Design review of a minibinder against a flavoprotein domain-containing protein

The starting design was a 66-residue helical minibinder, modelled against a surface made mostly of loops on a flavoprotein domain-containing protein. All structures and binding effects described here were computed, and none was measured in a laboratory.

Target sequence, possibly a single domain of the protein: MKIEHYSFGRITIDGKTYTSDVIIYQGRVDSSWWRKEGHNLNIVDLADVINAKPGVLIVGTGSSGLMKVPKETISHLESKGIKVHVSLTEKAVELFNKLQKVKVVIAALHLTC

Starting binder: SMDLYDKLTENQKYYFISYVAQKFEASDHGAGMKIYYSLSKKKRLKIFKKFMKKYKRYAKRNFGLQ

Folding the sequences together gives this model.
């Protein structure tokens, strides 16, 4: 999987453009992913990620970082052996393209603010 | 004077402003909502109804509200 372009509200992955928040798994994109609380990434929003057991979860917090990632969520993921990286979505995209070449990586990306 | 947007929950408002920004290819939420409020009442209602259909489907899928 390669992220070819990201801008506010839009992401192009392997030649397909998505306009909703995404989770990028190995081999597929979940483009129907919404959080129960839009401003917060809670454990309940990540059940499928946890079951996939990635080595790394990369979290993109939006173009302005308005999606919060509570410490409880990070601690829970780490207790499951998942390393968590949190940044603005622009930087998360860059890191995903670098790390997915050498690790089992999932990205959960907020595309707007 | 109140649009149906104003009656949404805070979570619904969050997703609505993103939906509108993406629909109009706006550079940010404010620009998208400016376009939305420039439309006729009939066009705003059509957009609102389409959003609520999407919201209900996505909320059921994602939040466990079967």
């Amino acid at each position: 999987m390669k992220i070819e372009h990201y801008s506010f509200g839009r992401i192009t992955i392997d030649g397909k453009t998505y306009t909703s928040d995404v989770i990028i798994y190995q081999g597929r994109v979940d483009s129907s992913w919404w959080r129960k609380e839009g401003h917060n990434l809670n454990i309940v929003d990540l059940a499928d990620v946890i079951n996939a057991k990635p080595g790394v979860l990369i979290v993109g917090t939006g173009s302005s970082g308005l999606m919060k990632v509570p410490k409880e969520t990070i601690s829970h993921l780490e207790s499951k052996g998942i390393k968590v990286h949190v940044s603005l979505t622009e930087k998360a995209v860059e890191l995903f393209n670098k790390l997915q070449k050498v690790k089992v990586v999932i990205a959960a990306l907020h595309l707007t603010c | 004077s109140m649009d149906l947007y104003d009656k949404l929950t805070e979570n619904q408002k969050y997703y609505f402003i993103s939906y509108v920004a993406q629909k109009f290819e706006a550079s940010d939420h404010g620009a998208g909502m400016k376009i939305y409020y420039s439309l006729s009442k009939k066009k705003r209602l059509k957009i609102f109804k389409k959003f609520m259909k999407k919201y209900k489907r996505y909320a059921k899928r994602n939040f466990g509200l079967q």

Binder helix 1 ran along the target, with N11, Y14 and Y15 at the target's W34 to H39 loop, and S18 and Q22 hydrogen bonded to target T112 and T19, respectively. Helix 2 placed H29 near target F8. On helix 3, Y55, Y58, N62 and F63 gathered around target W34.

Trial 1 made R61N on helix 3, where the arginine formed a salt bridge with target D30 and lay against S32, bonding to its backbone. The edit was predicted to destabilize the complex. The variant could not be placed reliably, but a shorter, neutral asparagine would presumably forfeit the salt bridge.

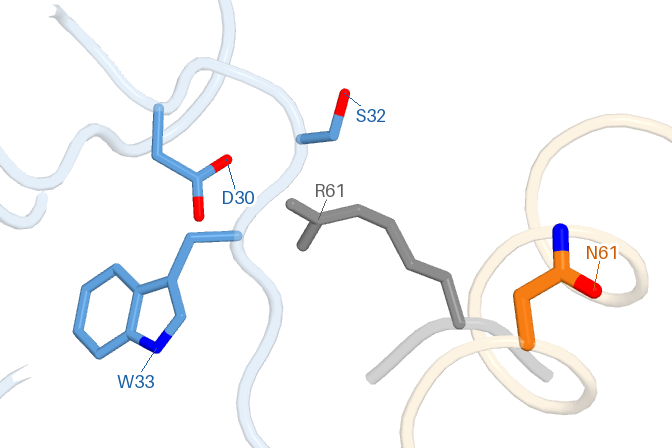
R61N laid onto the earlier pose near target D30, S32 and W33, with the old side chain gray, the new one orange and target residues blue. Dashes in these pictures mark polar contacts in a single prediction; the text goes by what most predictions agree on, which may be fewer bonds.

Trial 2, N62R, replaced an asparagine that hydrogen bonded to the backbone of target S32 and W34 and touched W33 and W34. It ranked lower than the start. No dependable pose emerged; arginine may be too long to reproduce those backbone bonds.

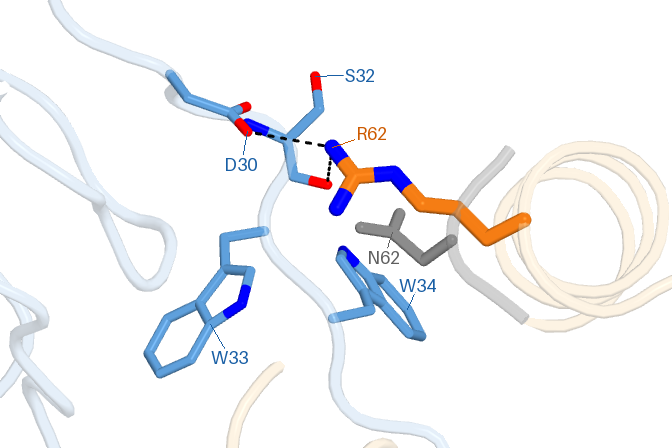
N62R with target D30, S32, W33 and W34.

Trial 3 tried Y58W, enlarging a ring that rested on target S32 and W34. This was computed to be unfavorable. The binder's placement was uncertain, so crowding by the larger ring is only a possibility.

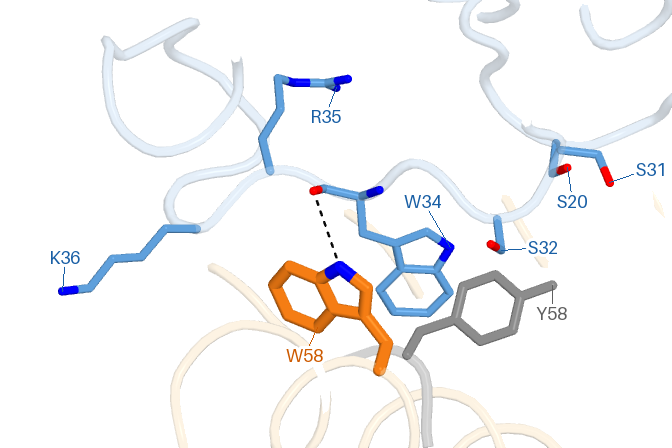
Y58W with target S20, S31, S32, W34, R35 and K36.

Trial 4, Y58E, put an acid in place of that same tyrosine. It was predicted to stabilize the complex and became the best design so far. E58 touched target W34 but not S32, and binder K54 now reached W34 too. A slimmer side chain may have let the helix settle around the tryptophan.

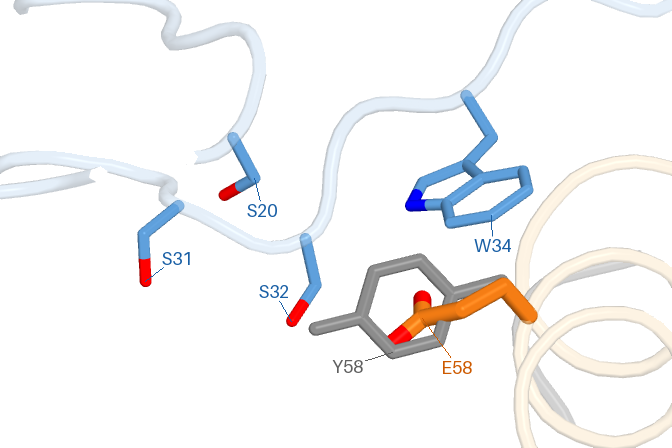
Y58E with target S20, S31, S32 and W34.

Trial 5 combined N11S and F63P. Binder N11 bonded to the backbone of target K36 and G38 and touched E37, while F63 covered target W34, R35 and K36. The pair was predicted to be strongly deleterious and gave no trustworthy pose. Serine has less reach, and proline removes an aromatic ring and can distort a helix, but their effects could not be separated.

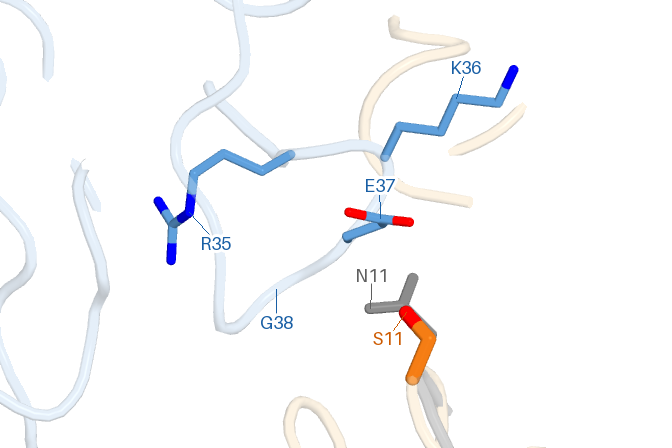
N11S laid onto the earlier pose, with target R35, K36, E37 and G38.

Trial 6 made A21F on helix 1, where alanine only grazed target F8. The edit was expected to help and was carried forward. F21 lay against target F8, G9 and T112, probably filling space that alanine left open. Binder Y14 gained a hydrogen bond to target R35 but stopped packing against H110, while binder S18 lost its bond to target T112 and binder E25 its packing against target R10.

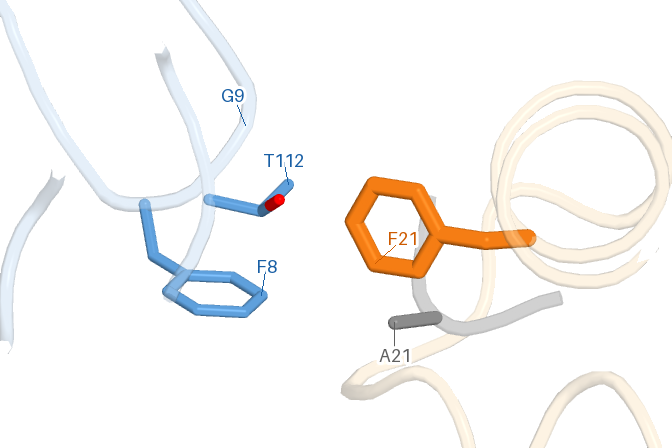
A21F with target F8, G9 and T112.

Trial 7, Y15N, changed a helix 1 tyrosine that sat against target W34 and G38 and bonded to the R35 backbone. It ranked far lower than the best design so far. No pose was reliable, though asparagine seems too small to span those contacts.

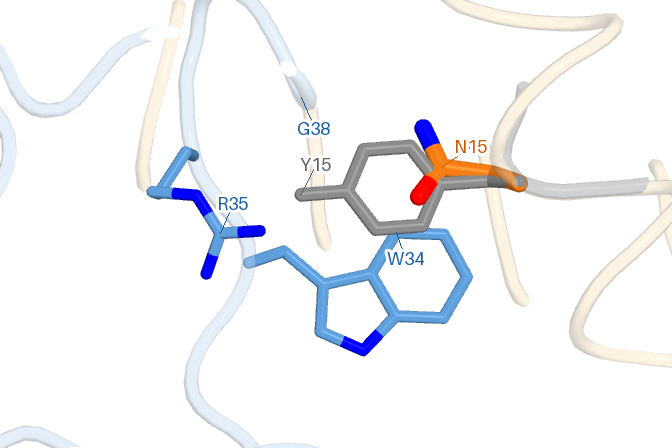
Y15N laid onto the earlier pose, with target W34, R35 and G38.

Trial 8 offered the same site a hydrophobic side chain through Y15L. This was expected to hurt greatly, and the placement was again uncertain. Together, the two edits suggest that the site needs tyrosine's ring, its hydroxyl or both.

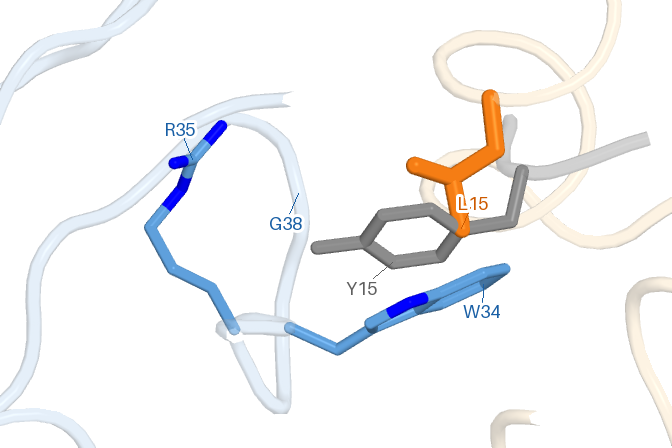
Y15L with target W34, R35 and G38.

Trial 9 paired I35K, at a helix 2 position without lasting target contact, with E58V, beside target W34. The combination was computed to be unfavorable. K35 stayed off the target and V58 still touched W34, which gained contact with binder F51 and lost packing with binder N62. Neither edit could be blamed alone.

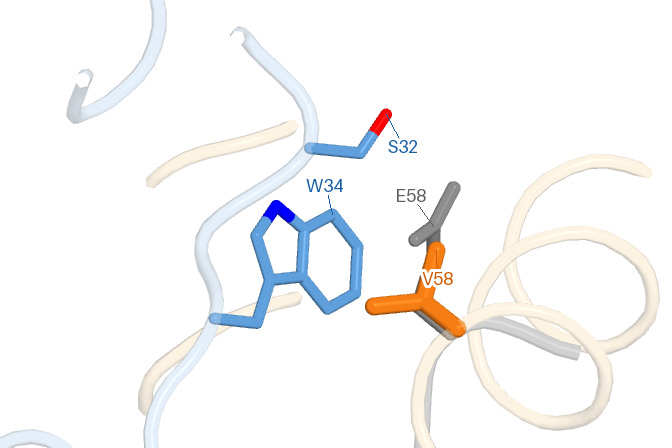
E58V with target S32 and W34.

Trial 10 repeated N62R, now with Y58E and A21F in place; the asparagine still bonded to the backbone of target S32 and W34. It was predicted to destabilize the complex severely. R62 gained a salt bridge to target D30 and kept the S32 bond and the contacts with W33 and W34, but lost the W34 backbone bond. That bond may matter more than an added charge pair.

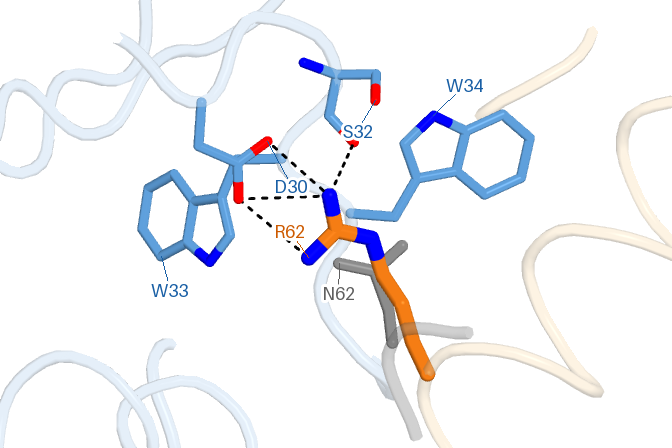
N62R with target D30, S32, W33 and W34.

Trial 11 joined N11D, at the asparagine bonded to the backbone of target K36 and G38, with E58Y, restoring tyrosine beside target W34. The variant ranked far lower and had no credible pose. Aspartate cannot donate hydrogen bonds as asparagine does, and tyrosine had already ranked below glutamate at position 58, so both may have contributed.

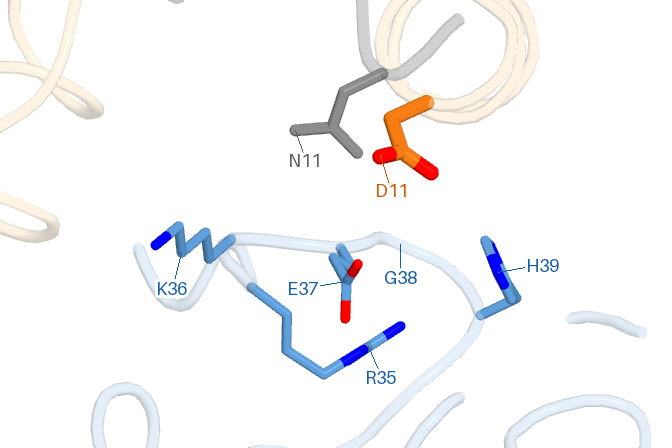
N11D with target R35, K36, E37, G38 and H39.

Trial 12 made S18D on helix 1, where serine no longer held a steady contact. It was predicted to be beneficial and was kept. D18 only brushed target T19 and T112. Binder Q22 gained a bond to the target G9 backbone and binder R61 packed against target S32, while binder F21 left G9. The gain may reflect a small shift in seating, since the aspartate's own contacts explain little.

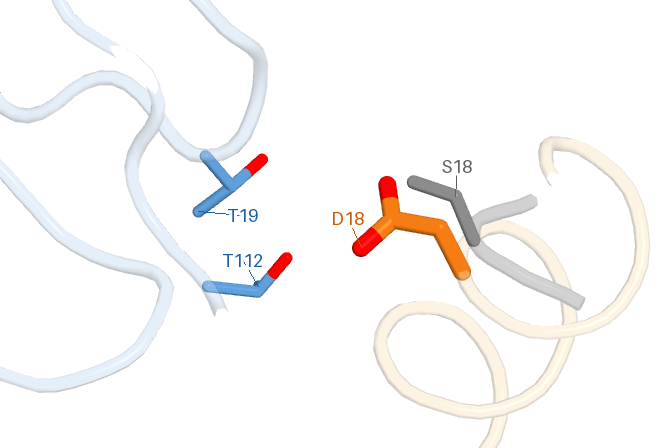
S18D with target T19 and T112.

Trial 13, K60R, exchanged basic residues at a helix 3 position that did not engage the target. It was predicted to be neutral and was not kept. The arginine found no lasting partner either.

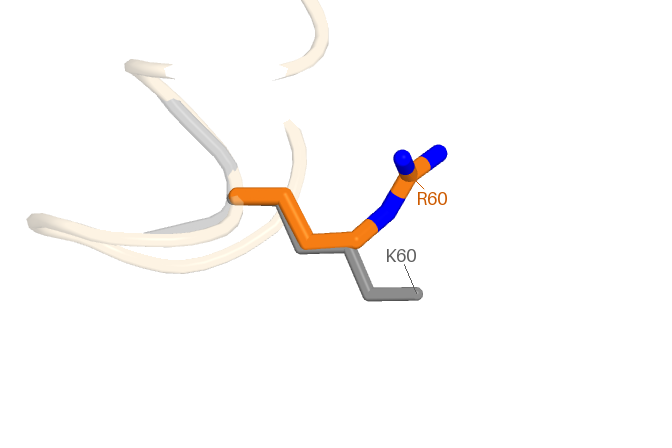
K60R, with no target residue close enough to draw.

Trial 14 combined H29I, where the helix 2 histidine touched target T112, with F48H, at a helix 3 position lacking steady target contact. The pair was computed to be favorable, and both edits entered the best design so far. I29 rested on target F8, while H48 stayed off the interface. Hydrophobic contact with F8 is a plausible reason, but neither edit was tested alone.

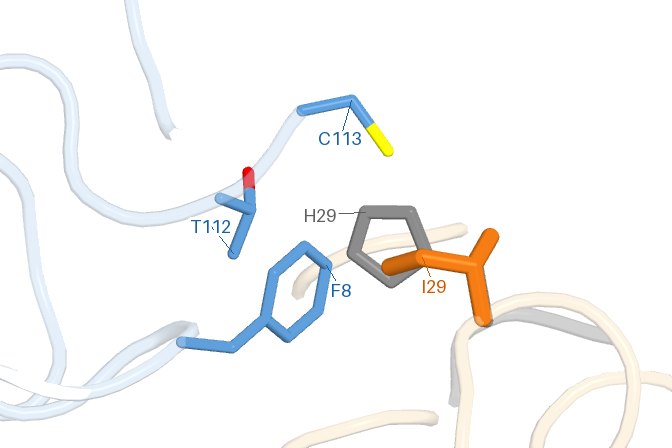
H29I with target F8, T112 and C113.

Trial 15, F21M, swapped the ring lying against target F8 for a flexible chain. It was predicted to be highly deleterious. M21 touched target F8 and T112, yet binder I29 lost F8 and binder Y14 lost its hydrogen bond to target H110. The rigid ring probably supported the surrounding contacts.

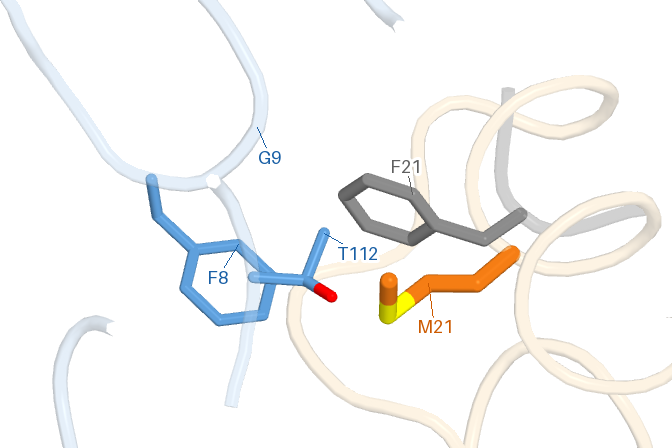
F21M with target F8, G9 and T112.

Trial 16 made L45K on helix 3, where leucine had no persistent target contact. It ranked about level with the best design so far and was set aside. The lysine likewise left the target alone.

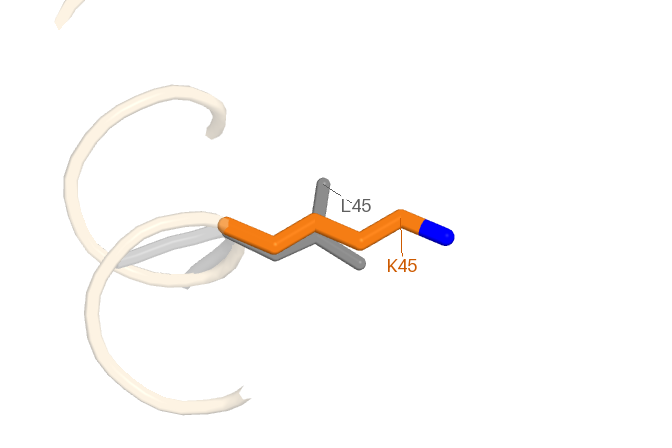
L45K, with no target residue close enough to draw.

Trial 17, E58I, replaced the glutamate against target W34. It was expected to make little difference, and E58 stayed. I58 touched target S32 and W34 and binder F51 reached W34, but binder N62 lost its packing against target W33 and W34. These changes may have cancelled, and a negative charge appears unnecessary here.

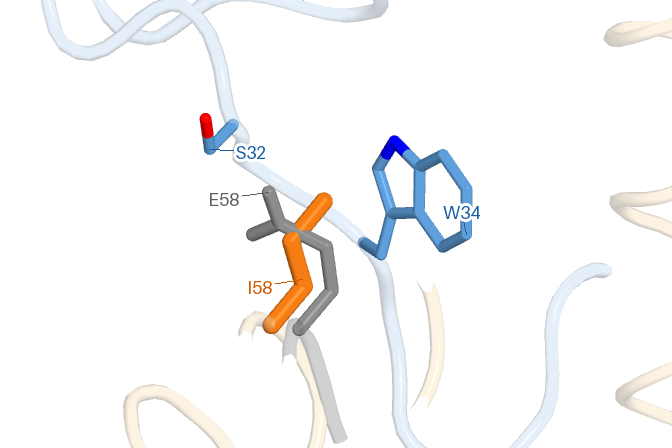
E58I with target S32 and W34.

Trial 18 made F63Q, replacing the ring over target W34, R35 and K36 with a polar amide. It was computed to be very unfavorable. Q63 held no steady contact, binder N11 lost target E37 and its bond to the R35 backbone, and binder Q22 lost its bond to target G9. The phenylalanine likely helped seat the binder well beyond its own site.

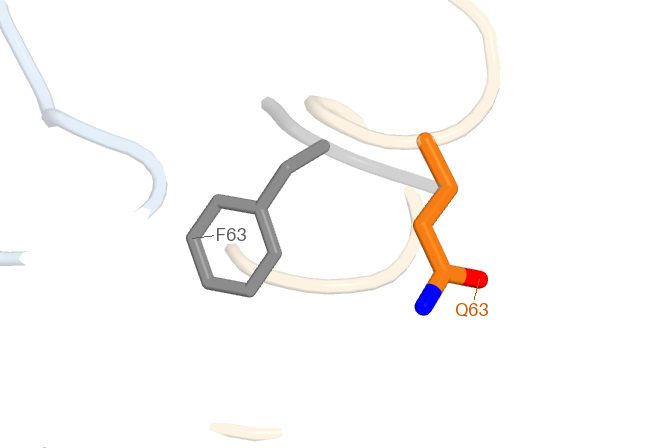
F63Q, with the old binder laid onto the new pose and no target residue close enough to draw.

The best design overall came from trial 14 and carried S18D, A21F, H29I, F48H and Y58E. It ranked far higher than the start, and its interface was predicted with confidence.

Final binder: SMDLYDKLTENQKYYFIDYVFQKFEASDIGAGMKIYYSLSKKKRLKIHKKFMKKYKREAKRNFGLQ

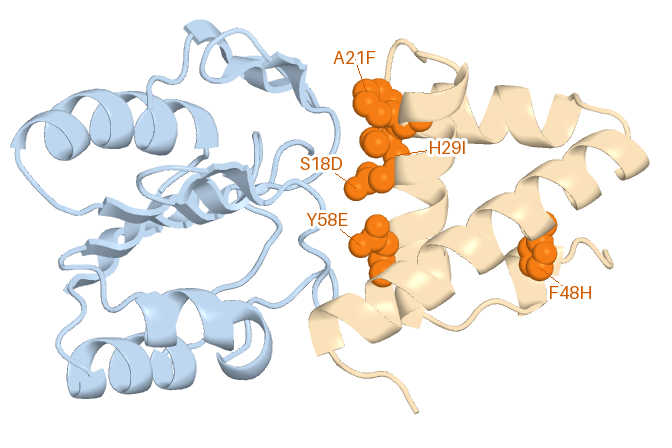
The final complex, with the target pale blue, the binder pale orange and side chains that differ from the start as orange spheres.

The predictions favor a binder that surrounds target W34 and hydrogen bonds to the backbone of its loop. That means aromatic Y15 and F63, a short amide at N62 and probably at N11, and R61 reaching target D30. In the final model, binder K54 and Y55 also lined W34, binder Y14 bonded to target R35, G38 and H110, and binder Q22 to target G9 and T19, though none of these positions was edited. At binder position 58, glutamate or isoleucine is preferred to a bulky ring.

Around target F8, the predictions favor phenylalanine at binder position 21 and possibly a hydrophobic residue at 29. They also favor aspartate at 18, which bonded to target T112 in the final model. They argue against removing the rings at binder positions 15, 21 or 63, or trading a backbone bond at 62 for a salt bridge, and they showed no gain from the edits off the interface at 45 and 60.